The target is a CHRD domain-containing protein.

Target sequence: MRIQSLAPTLSALAVSTAFLFASPAMAETVKMKATLDGGQQNPAVTTRGKGTATLTFDTTSKKLSWNVKYSGLSGAATAAHIHGPAAMGENAGVAIPFKGKLKSPIKGSAVLTDAQAADLMAGKDYINVHTAANKDGEIRGQIEKAAAAM

Starting nanobody, numbered sequentially rather than by an antibody scheme: QLQLVESGGGLVQAGGSLRLSCTASGRIYGAGWFRQGPGKEREFVASIFVQMGITYYADSVKGRFTISRDNAKNTLYLQMNSLKSEDTAVYYCAKIRANMSDEEYGSEDDYDVWGKGTRVTVSS

In silico complex, binder last:
Amino acid sequence: MRIQSLAPTLSALAVSTAFLFASPAMAETVKMKATLDGGQQNPAVTTRGKGTATLTFDTTSKKLSWNVKYSGLSGAATAAHIHGPAAMGENAGVAIPFKGKLKSPIKGSAVLTDAQAADLMAGKDYINVHTAANKDGEIRGQIEKAAAAM
Amino acid sequence: QLQLVESGGGLVQAGGSLRLSCTASGRIYGAGWFRQGPGKEREFVASIFVQMGITYYADSVKGRFTISRDNAKNTLYLQMNSLKSEDTAVYYCAKIRANMSDEEYGSEDDYDVWGKGTRVTVSS
Repeated sequence: MRIQSLAPTLSALAVSTAFLFASPAMAETVKMKATLDGGQQNPAVTTRGKGTATLTFDTTSKKLSWNVKYSGLSGAATAAHIHGPAAMGENAGVAIPFKGKLKSPIKGSAVLTDAQAADLMAGKDYINVHTAANKDGEIRGQIEKAAAAM
Repeated sequence: QLQLVESGGGLVQAGGSLRLSCTASGRIYGAGWFRQGPGKEREFVASIFVQMGITYYADSVKGRFTISRDNAKNTLYLQMNSLKSEDTAVYYCAKIRANMSDEEYGSEDDYDVWGKGTRVTVSS
């Protein structure tokens, strides 16, 4: 004798809302770096200036943070920015200005637009440090992803 | 070589509106509009920094003129509303030098490619 177990029509009630287990995208931090010198300018700039940058980018919040260290500039830095989109050796306009203190180290952060984030992730951005003697930039470095083991 | 071509100039009555266009033959990262009235020096009108989405205006045009860009068409616009006879000028589109700081926008030396200009006459 089979007991009539009606599958209760638990109206896929919980099922359709099971989309609740689709957690928000997890934040990922992408580490990036740049090496800055006059030779990366176009046209190249003869300078003793040199620098290094470390950057972190959170792919969920689109927050970019930077720490730019430099020395040997021809004079005080007058501005510093991320420029793009451009490949190495190509010139582009300001994408993200570095606000605040320009003495080394230059530290800051910004929340990027989707377009700015896409350019950064494609390696199409560079850091440029301007001086009075070099209004279009004295030292420059293409931003690239750092090795994962860093 | 990058070229800039202005269009949309003409005769308009005071209080009227006109839209200028500037089409670039290649990618630009920033551009602006300058104007030269009769017997006057060429002066800054407006600029846009494309990637930042930031615009600047001369005080004389704030609230009346709007600079904008169509990203898909390599085209800049200057929407000019509430035109005055003092707005009569040749209007020039100019490209901001690549690598330029966004804090330097009001001098002709900040621009390296210029259009031929389009004439705007505002009649009373």

Every structure and every effect on binding described here is a computational prediction, not a measurement.

Q: Is editing the binder's Asn99 to Thr predicted to weaken or strengthen its grip on the target?

A: Weaken it, severely. Asn99, in the CDR3 loop, hydrogen-bonds to target Asn91 and Tyr126, rests against Asp136 and pairs its backbone with that of Ala92. With Thr, no reliable binding arrangement emerges. The shorter, branched side chain probably cannot reach the amide's partners. The starting design remains the incumbent, the best so far.

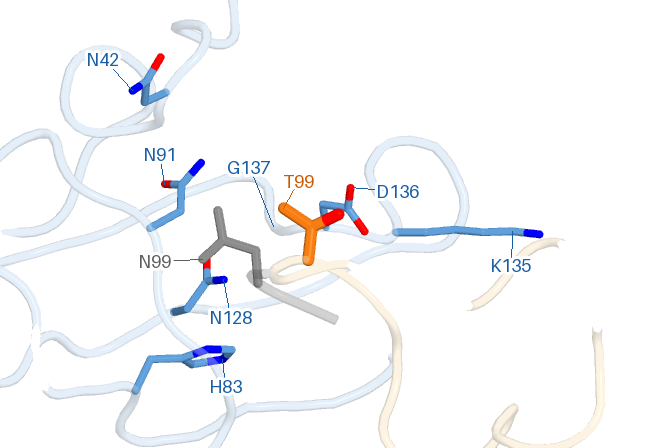
Asn99 to Thr is overlaid on the earlier pose, with the old side chain gray, the new one orange and target residues, including Asn91 and Asp136, blue. Here and below, any dashes link polar atoms that lie close in one sampled model; the discussion ignores those that don't recur across predictions.

Q: What is the predicted effect on binding of Arg97 to Gln with Asn99 to Asp?

A: Strongly negative. Binder Arg97, also in CDR3, forms a salt bridge with target Asp136 that neutral Gln cannot make, while the new Asp99 would bring a negative charge near that same acid. Either could explain why the variant cannot be placed with confidence. Neither edit is kept.

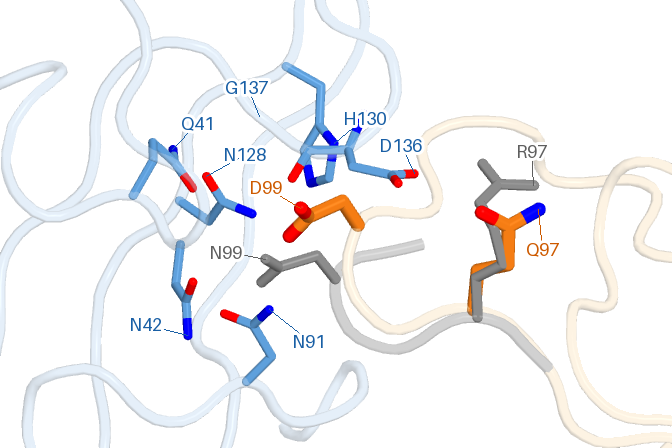
Arg97 to Gln and Asn99 to Asp are overlaid on the earlier pose near target Asn91 and Asp136.

Q: Is the variant with Tyr29 to Pro and Arg97 to Leu modelled as a stronger or weaker binder than the incumbent?

A: Much weaker. Binder Tyr29, in CDR1, lies against target Pro85, Ala92 and Gly93 and hydrogen-bonds to the Pro85 backbone. Proline removes the aromatic ring, and leucine removes the charge facing target Asp136. The variant has no dependable pose, the blame cannot be divided, and the incumbent stays.

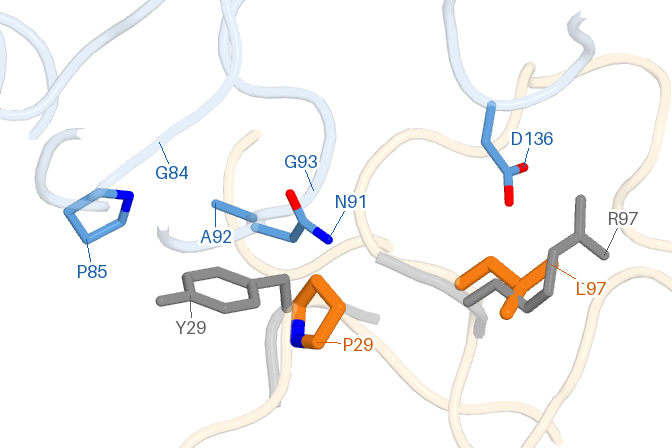
Tyr29 to Pro and Arg97 to Leu are overlaid on the earlier pose near target Pro85, Ala92 and Asp136.

Q: Up, down or flat: where does predicted binding go with Met100 to Pro and Glu103 to Tyr?

A: Far down. In the incumbent's CDR3, Met100 only grazes target His83, Val94, His130 and Asp136, and Glu103 brushes target Thr78. Such light contacts hardly explain why the variant finds no convincing fit, though proline may distort the loop beside binder Asn99. Both edits are dropped.

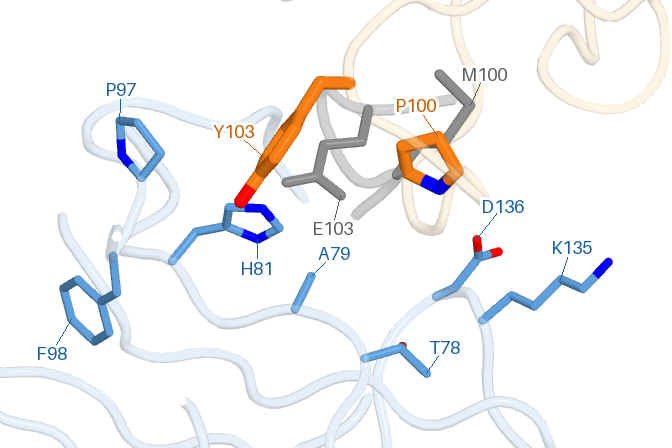
Met100 to Pro and Glu103 to Tyr are overlaid on the earlier pose near target Thr78, His81 and Asp136.

Q: Does Glu108 to Ala weaken or strengthen the modelled grip?

A: It strengthens it. Neither residue at this CDR3 position holds a contact with the target, so the effect looks indirect. Binder Asp110 gains a salt bridge with target Lys135, while binder Tyr29 loses its hydrogen bond to target Pro85. Removing a charge from this acidic loop may help it settle. The Ala108 variant becomes the incumbent.

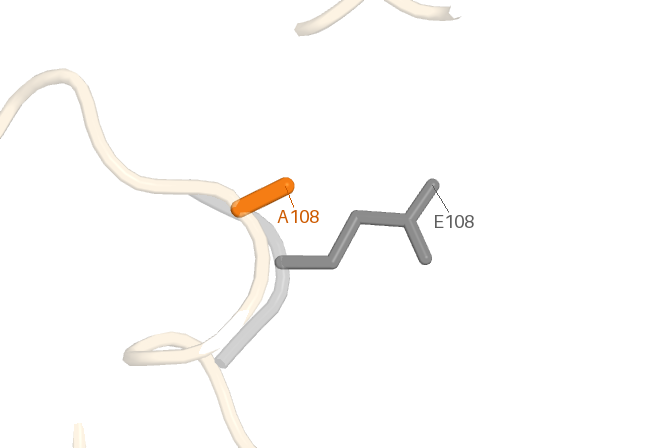
Glu108 to Ala is shown with no target residue near enough to draw.

Q: What is the computed effect on binding of Gln51 to Arg with Ile96 to Pro?

A: Positive. Binder Gln51, in CDR2, touches target Ala95 and has a backbone hydrogen bond with Gln116. Arg keeps these, reaches target Ala115 and forms a salt bridge with Asp119. Binder position 96, early in CDR3, makes no lasting contact before or after.

Elsewhere, binder Phe49 meets target Val94 and binder Ala98 pairs backbones with target Gly93, while binder Asn99 loses hydrogen bonds to target Ala92 and Asn128. The new charge pair is a plausible cause of the gain, but proline may also stiffen the loop. Both edits are carried forward.

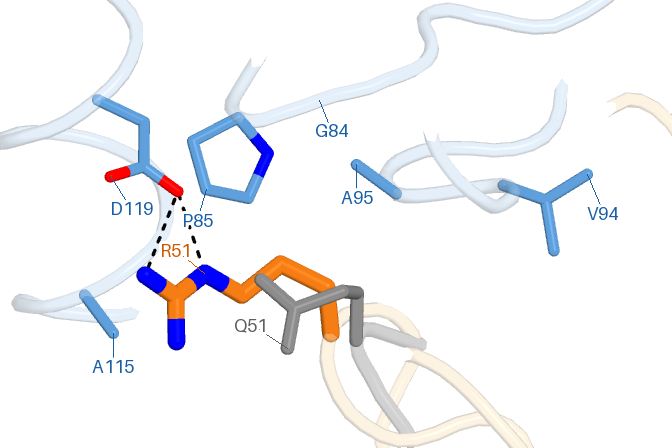
Gln51 to Arg is shown with target Ala95, Ala115 and Asp119.

Q: Are Tyr29 to Phe and Gly106 to Tyr expected to give a stronger or weaker binder than the incumbent?

A: Stronger. Phe cannot make the hydrogen bond to target Pro85, which comes and goes with Tyr, but its ring still covers Pro85, Ala92 and Gly93. The hydroxyl therefore seems dispensable. Binder position 106, in CDR3, has no persistent target contact as Gly or Tyr. The contacts do not explain the gain, and both edits join the incumbent.

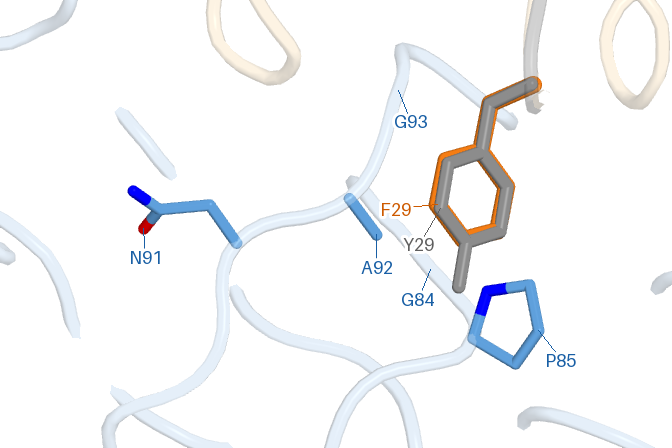
Tyr29 to Phe is shown with target Pro85, Ala92 and Gly93.

Q: Up, down or flat: how does Ser101 to Ala move predicted binding?

A: Sharply down. Binder Ser101, in CDR3, only skims target Ala79, His81, Val94 and His130. Ala settles against His130, and binder Asn99 regains its bonds to target Ala92 and Asn128. However, binder Phe29, Asp102 and Asp110 lose their respective links to target Gly93, His81 and Lys135. The serine hydroxyl may help shape the loop, and Ser101 stays.

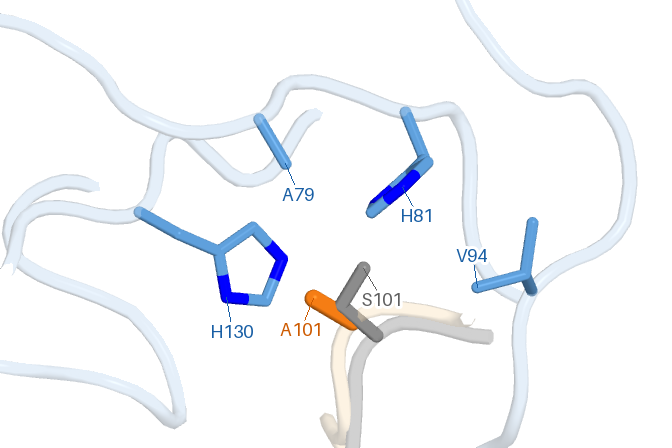
Ser101 to Ala is shown with target Ala79, His81, Val94 and His130.

Q: Do Asn99 to Arg and Ser101 to Tyr weaken or strengthen the predicted grip?

A: They weaken it greatly. The binder gives up the amide that bonds to target Asn91 and Tyr126, along with the small serine near target His130, and no trustworthy complex results. Both replacements are bulky, so crowding is a reasonable guess at either site. The incumbent stands.

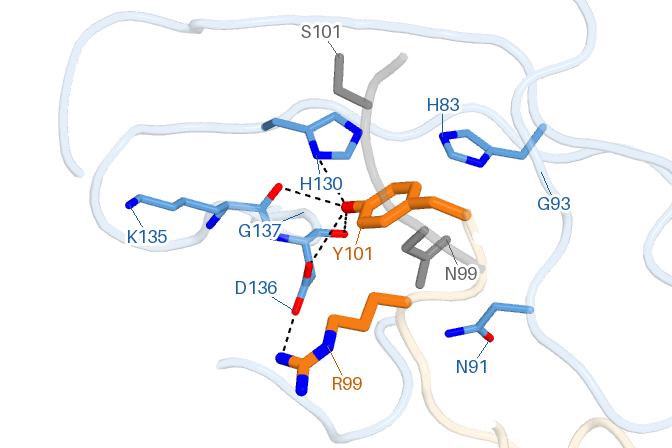
Asn99 to Arg and Ser101 to Tyr are shown with target His83, Asn91, His130 and Asp136.

Q: What effect on binding is expected from Phe29 to Tyr with Pro96 to Val?

A: A strongly negative one. The restored Tyr29 touches target Ala92 and Gly93 but misses Pro85, while binder position 96 still lacks a stable contact. Tyr does reach Pro85 in earlier incumbents, so the hydroxyl alone is an incomplete explanation. Losing the proline may change how the loops sit, but the edits are not separated. Neither is kept.

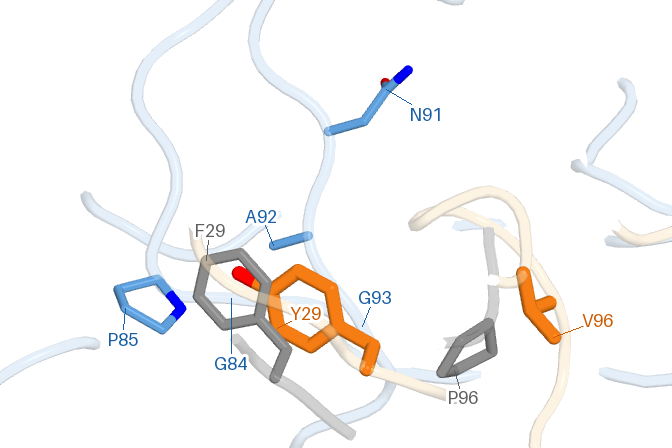
Phe29 to Tyr and Pro96 to Val are shown with target Pro85, Ala92 and Gly93.

Q: Is the Phe49 to Tyr variant predicted to be a stronger or weaker binder than the incumbent?

A: Weaker. This CDR2 position has no consistent target contact in either design, and the only contact change is a new hydrogen bond from binder Ser101 to target His81. That leaves the decline unexplained. Phe49 is retained.

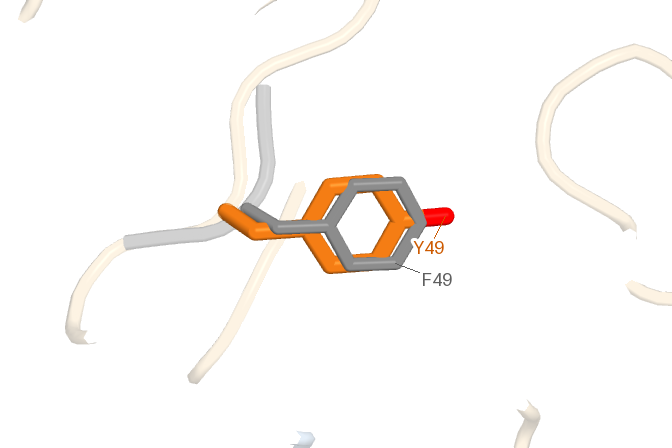
Phe49 to Tyr is shown with no target residue close enough to include.

Q: Up, down or flat: what happens to computed binding with Met52 to Tyr and Asn99 to Leu?

A: Down, by a wide margin. Binder Met52, in CDR2, lies across target Val94, Ala95 and Pro97, where a rigid ring may fit less well than a flexible chain. Leu resembles Asn in size but cannot replace its hydrogen bonds to target Asn91 and Tyr126. The variant's placement is uncertain, and both edits are discarded.

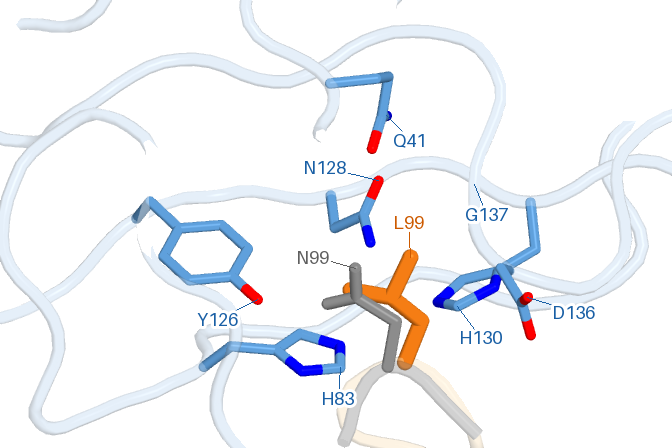
Asn99 to Leu is shown with target Tyr126, Asn128 and Asp136.

Q: Would Met52 to Asn with Arg97 to Tyr weaken or strengthen the modelled grip?

A: Weaken it, drastically. Asn offers a short polar group to the nonpolar patch around target Val94 and Pro97, and Tyr cannot preserve the salt bridge to target Asp136. Either mismatch could account for the lack of a credible pose. The incumbent is unchanged.

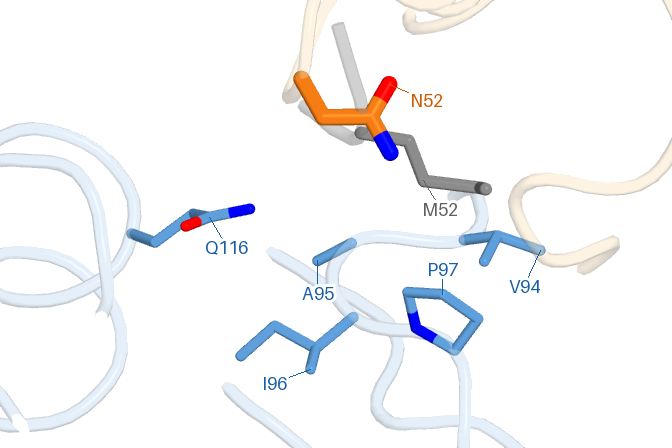
Met52 to Asn is overlaid on the earlier pose near target Val94, Ala95 and Pro97.

Q: What is the predicted effect of Phe29 to Leu on binding?

A: Very negative. Phe covers target Pro85, Ala92 and Gly93, whereas the Leu variant has no well-defined position on the target. Since this edit comes alone, it suggests that hydrophobicity is not enough: this surface seems to suit a broad, flat ring, which Phe and Tyr both supply. Phe29 stays.

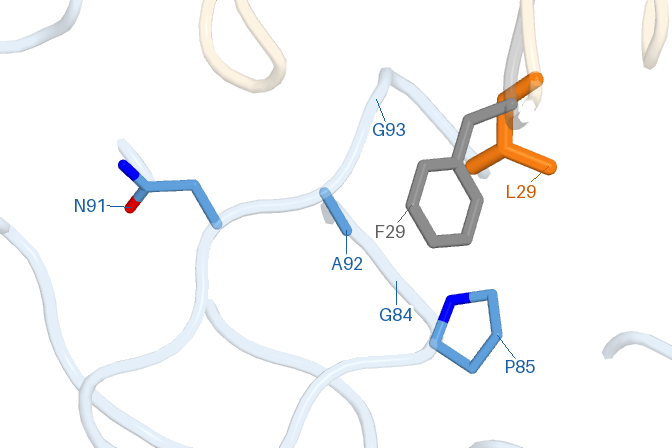
Phe29 to Leu is shown with target Pro85, Ala92 and Gly93.

Q: With Met52 to Ile and Asp102 to Ser, is the binder computed to be stronger or weaker than the incumbent?

A: Weaker. Ile keeps contact with target Val94 and Pro97 but loses Ala95. In CDR3, Ser102 rests on target Val94 instead of hydrogen-bonding to His81 as Asp does. Binder Glu103 takes up a bond to that histidine, which may soften the loss. Neither edit can be singled out, and neither is adopted.

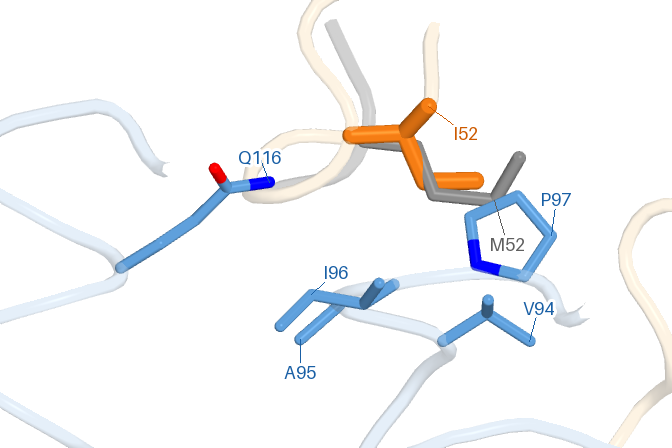
Met52 to Ile is shown with target Val94, Ala95 and Pro97.

Q: Up, down or flat: how does Arg51 to Pro affect predicted binding?

A: Steeply down. Pro touches target Val94 and Ala95 but gives up the salt bridge to Asp119, the backbone hydrogen bond with Gln116 and the packing against Pro85 and Ala115. Binder Phe29 and Asp102 also lose their respective links to target Pro85 and His81, suggesting that the disturbance spreads beyond CDR2. Arg51 is retained.

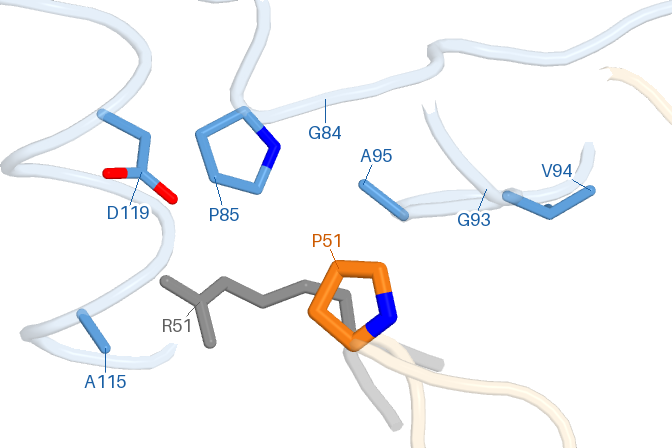
Arg51 to Pro is shown with target Pro85, Val94, Ala95, Ala115 and Asp119.

The best design overall carries Tyr29 to Phe, Gln51 to Arg, Ile96 to Pro, Gly106 to Tyr and Glu108 to Ala. It is predicted to bind far better than the start, with a confidently modelled interface.

Final sequence: QLQLVESGGGLVQAGGSLRLSCTASGRIFGAGWFRQGPGKEREFVASIFVRMGITYYADSVKGRFTISRDNAKNTLYLQMNSLKSEDTAVYYCAKPRANMSDEEYYSADDYDVWGKGTRVTVSS

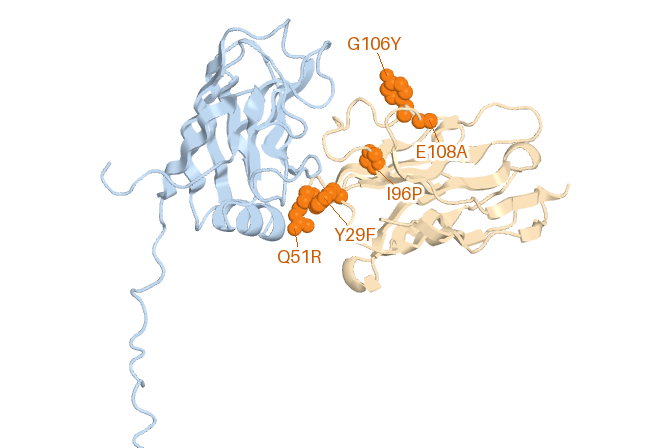
The final complex shows the target in pale blue and the binder in pale orange, with side chains that differ from the start as orange spheres.

Against this target, the predictions favor a polar CDR3 supported by packing from the other loops. In CDR3 they favor Asn99 for hydrogen bonds to target Asn91 and Tyr126, flanked by a small Ala98 against target Asn91 and Ala92, with Ser101 close by. Binder Arg97 and Asp110 complement the charges of target Asp136 and Lys135, and binder Asp102 bonds to target His81.

In the other loops, they favor an aromatic ring at binder position 29 over target Pro85, Ala92 and Gly93, a long positive side chain at 51 reaching target Asp119, and a flexible nonpolar one at 52 across target Val94, Ala95 and Pro97. Away from the contacts, binder Ala108 is preferred to Glu. The choices at binder positions 52, 96, 97, 102 and 106 rest on paired edits and are less certain.

The predictions argue most directly against Thr at binder position 99, Leu at 29, Pro at 51 and Ala at 101, and less severely against Tyr at 49. Every variant that replaces Asn99 or Arg97 fares far worse, and even a lightly touching residue such as Ser101 should not be assumed free to change.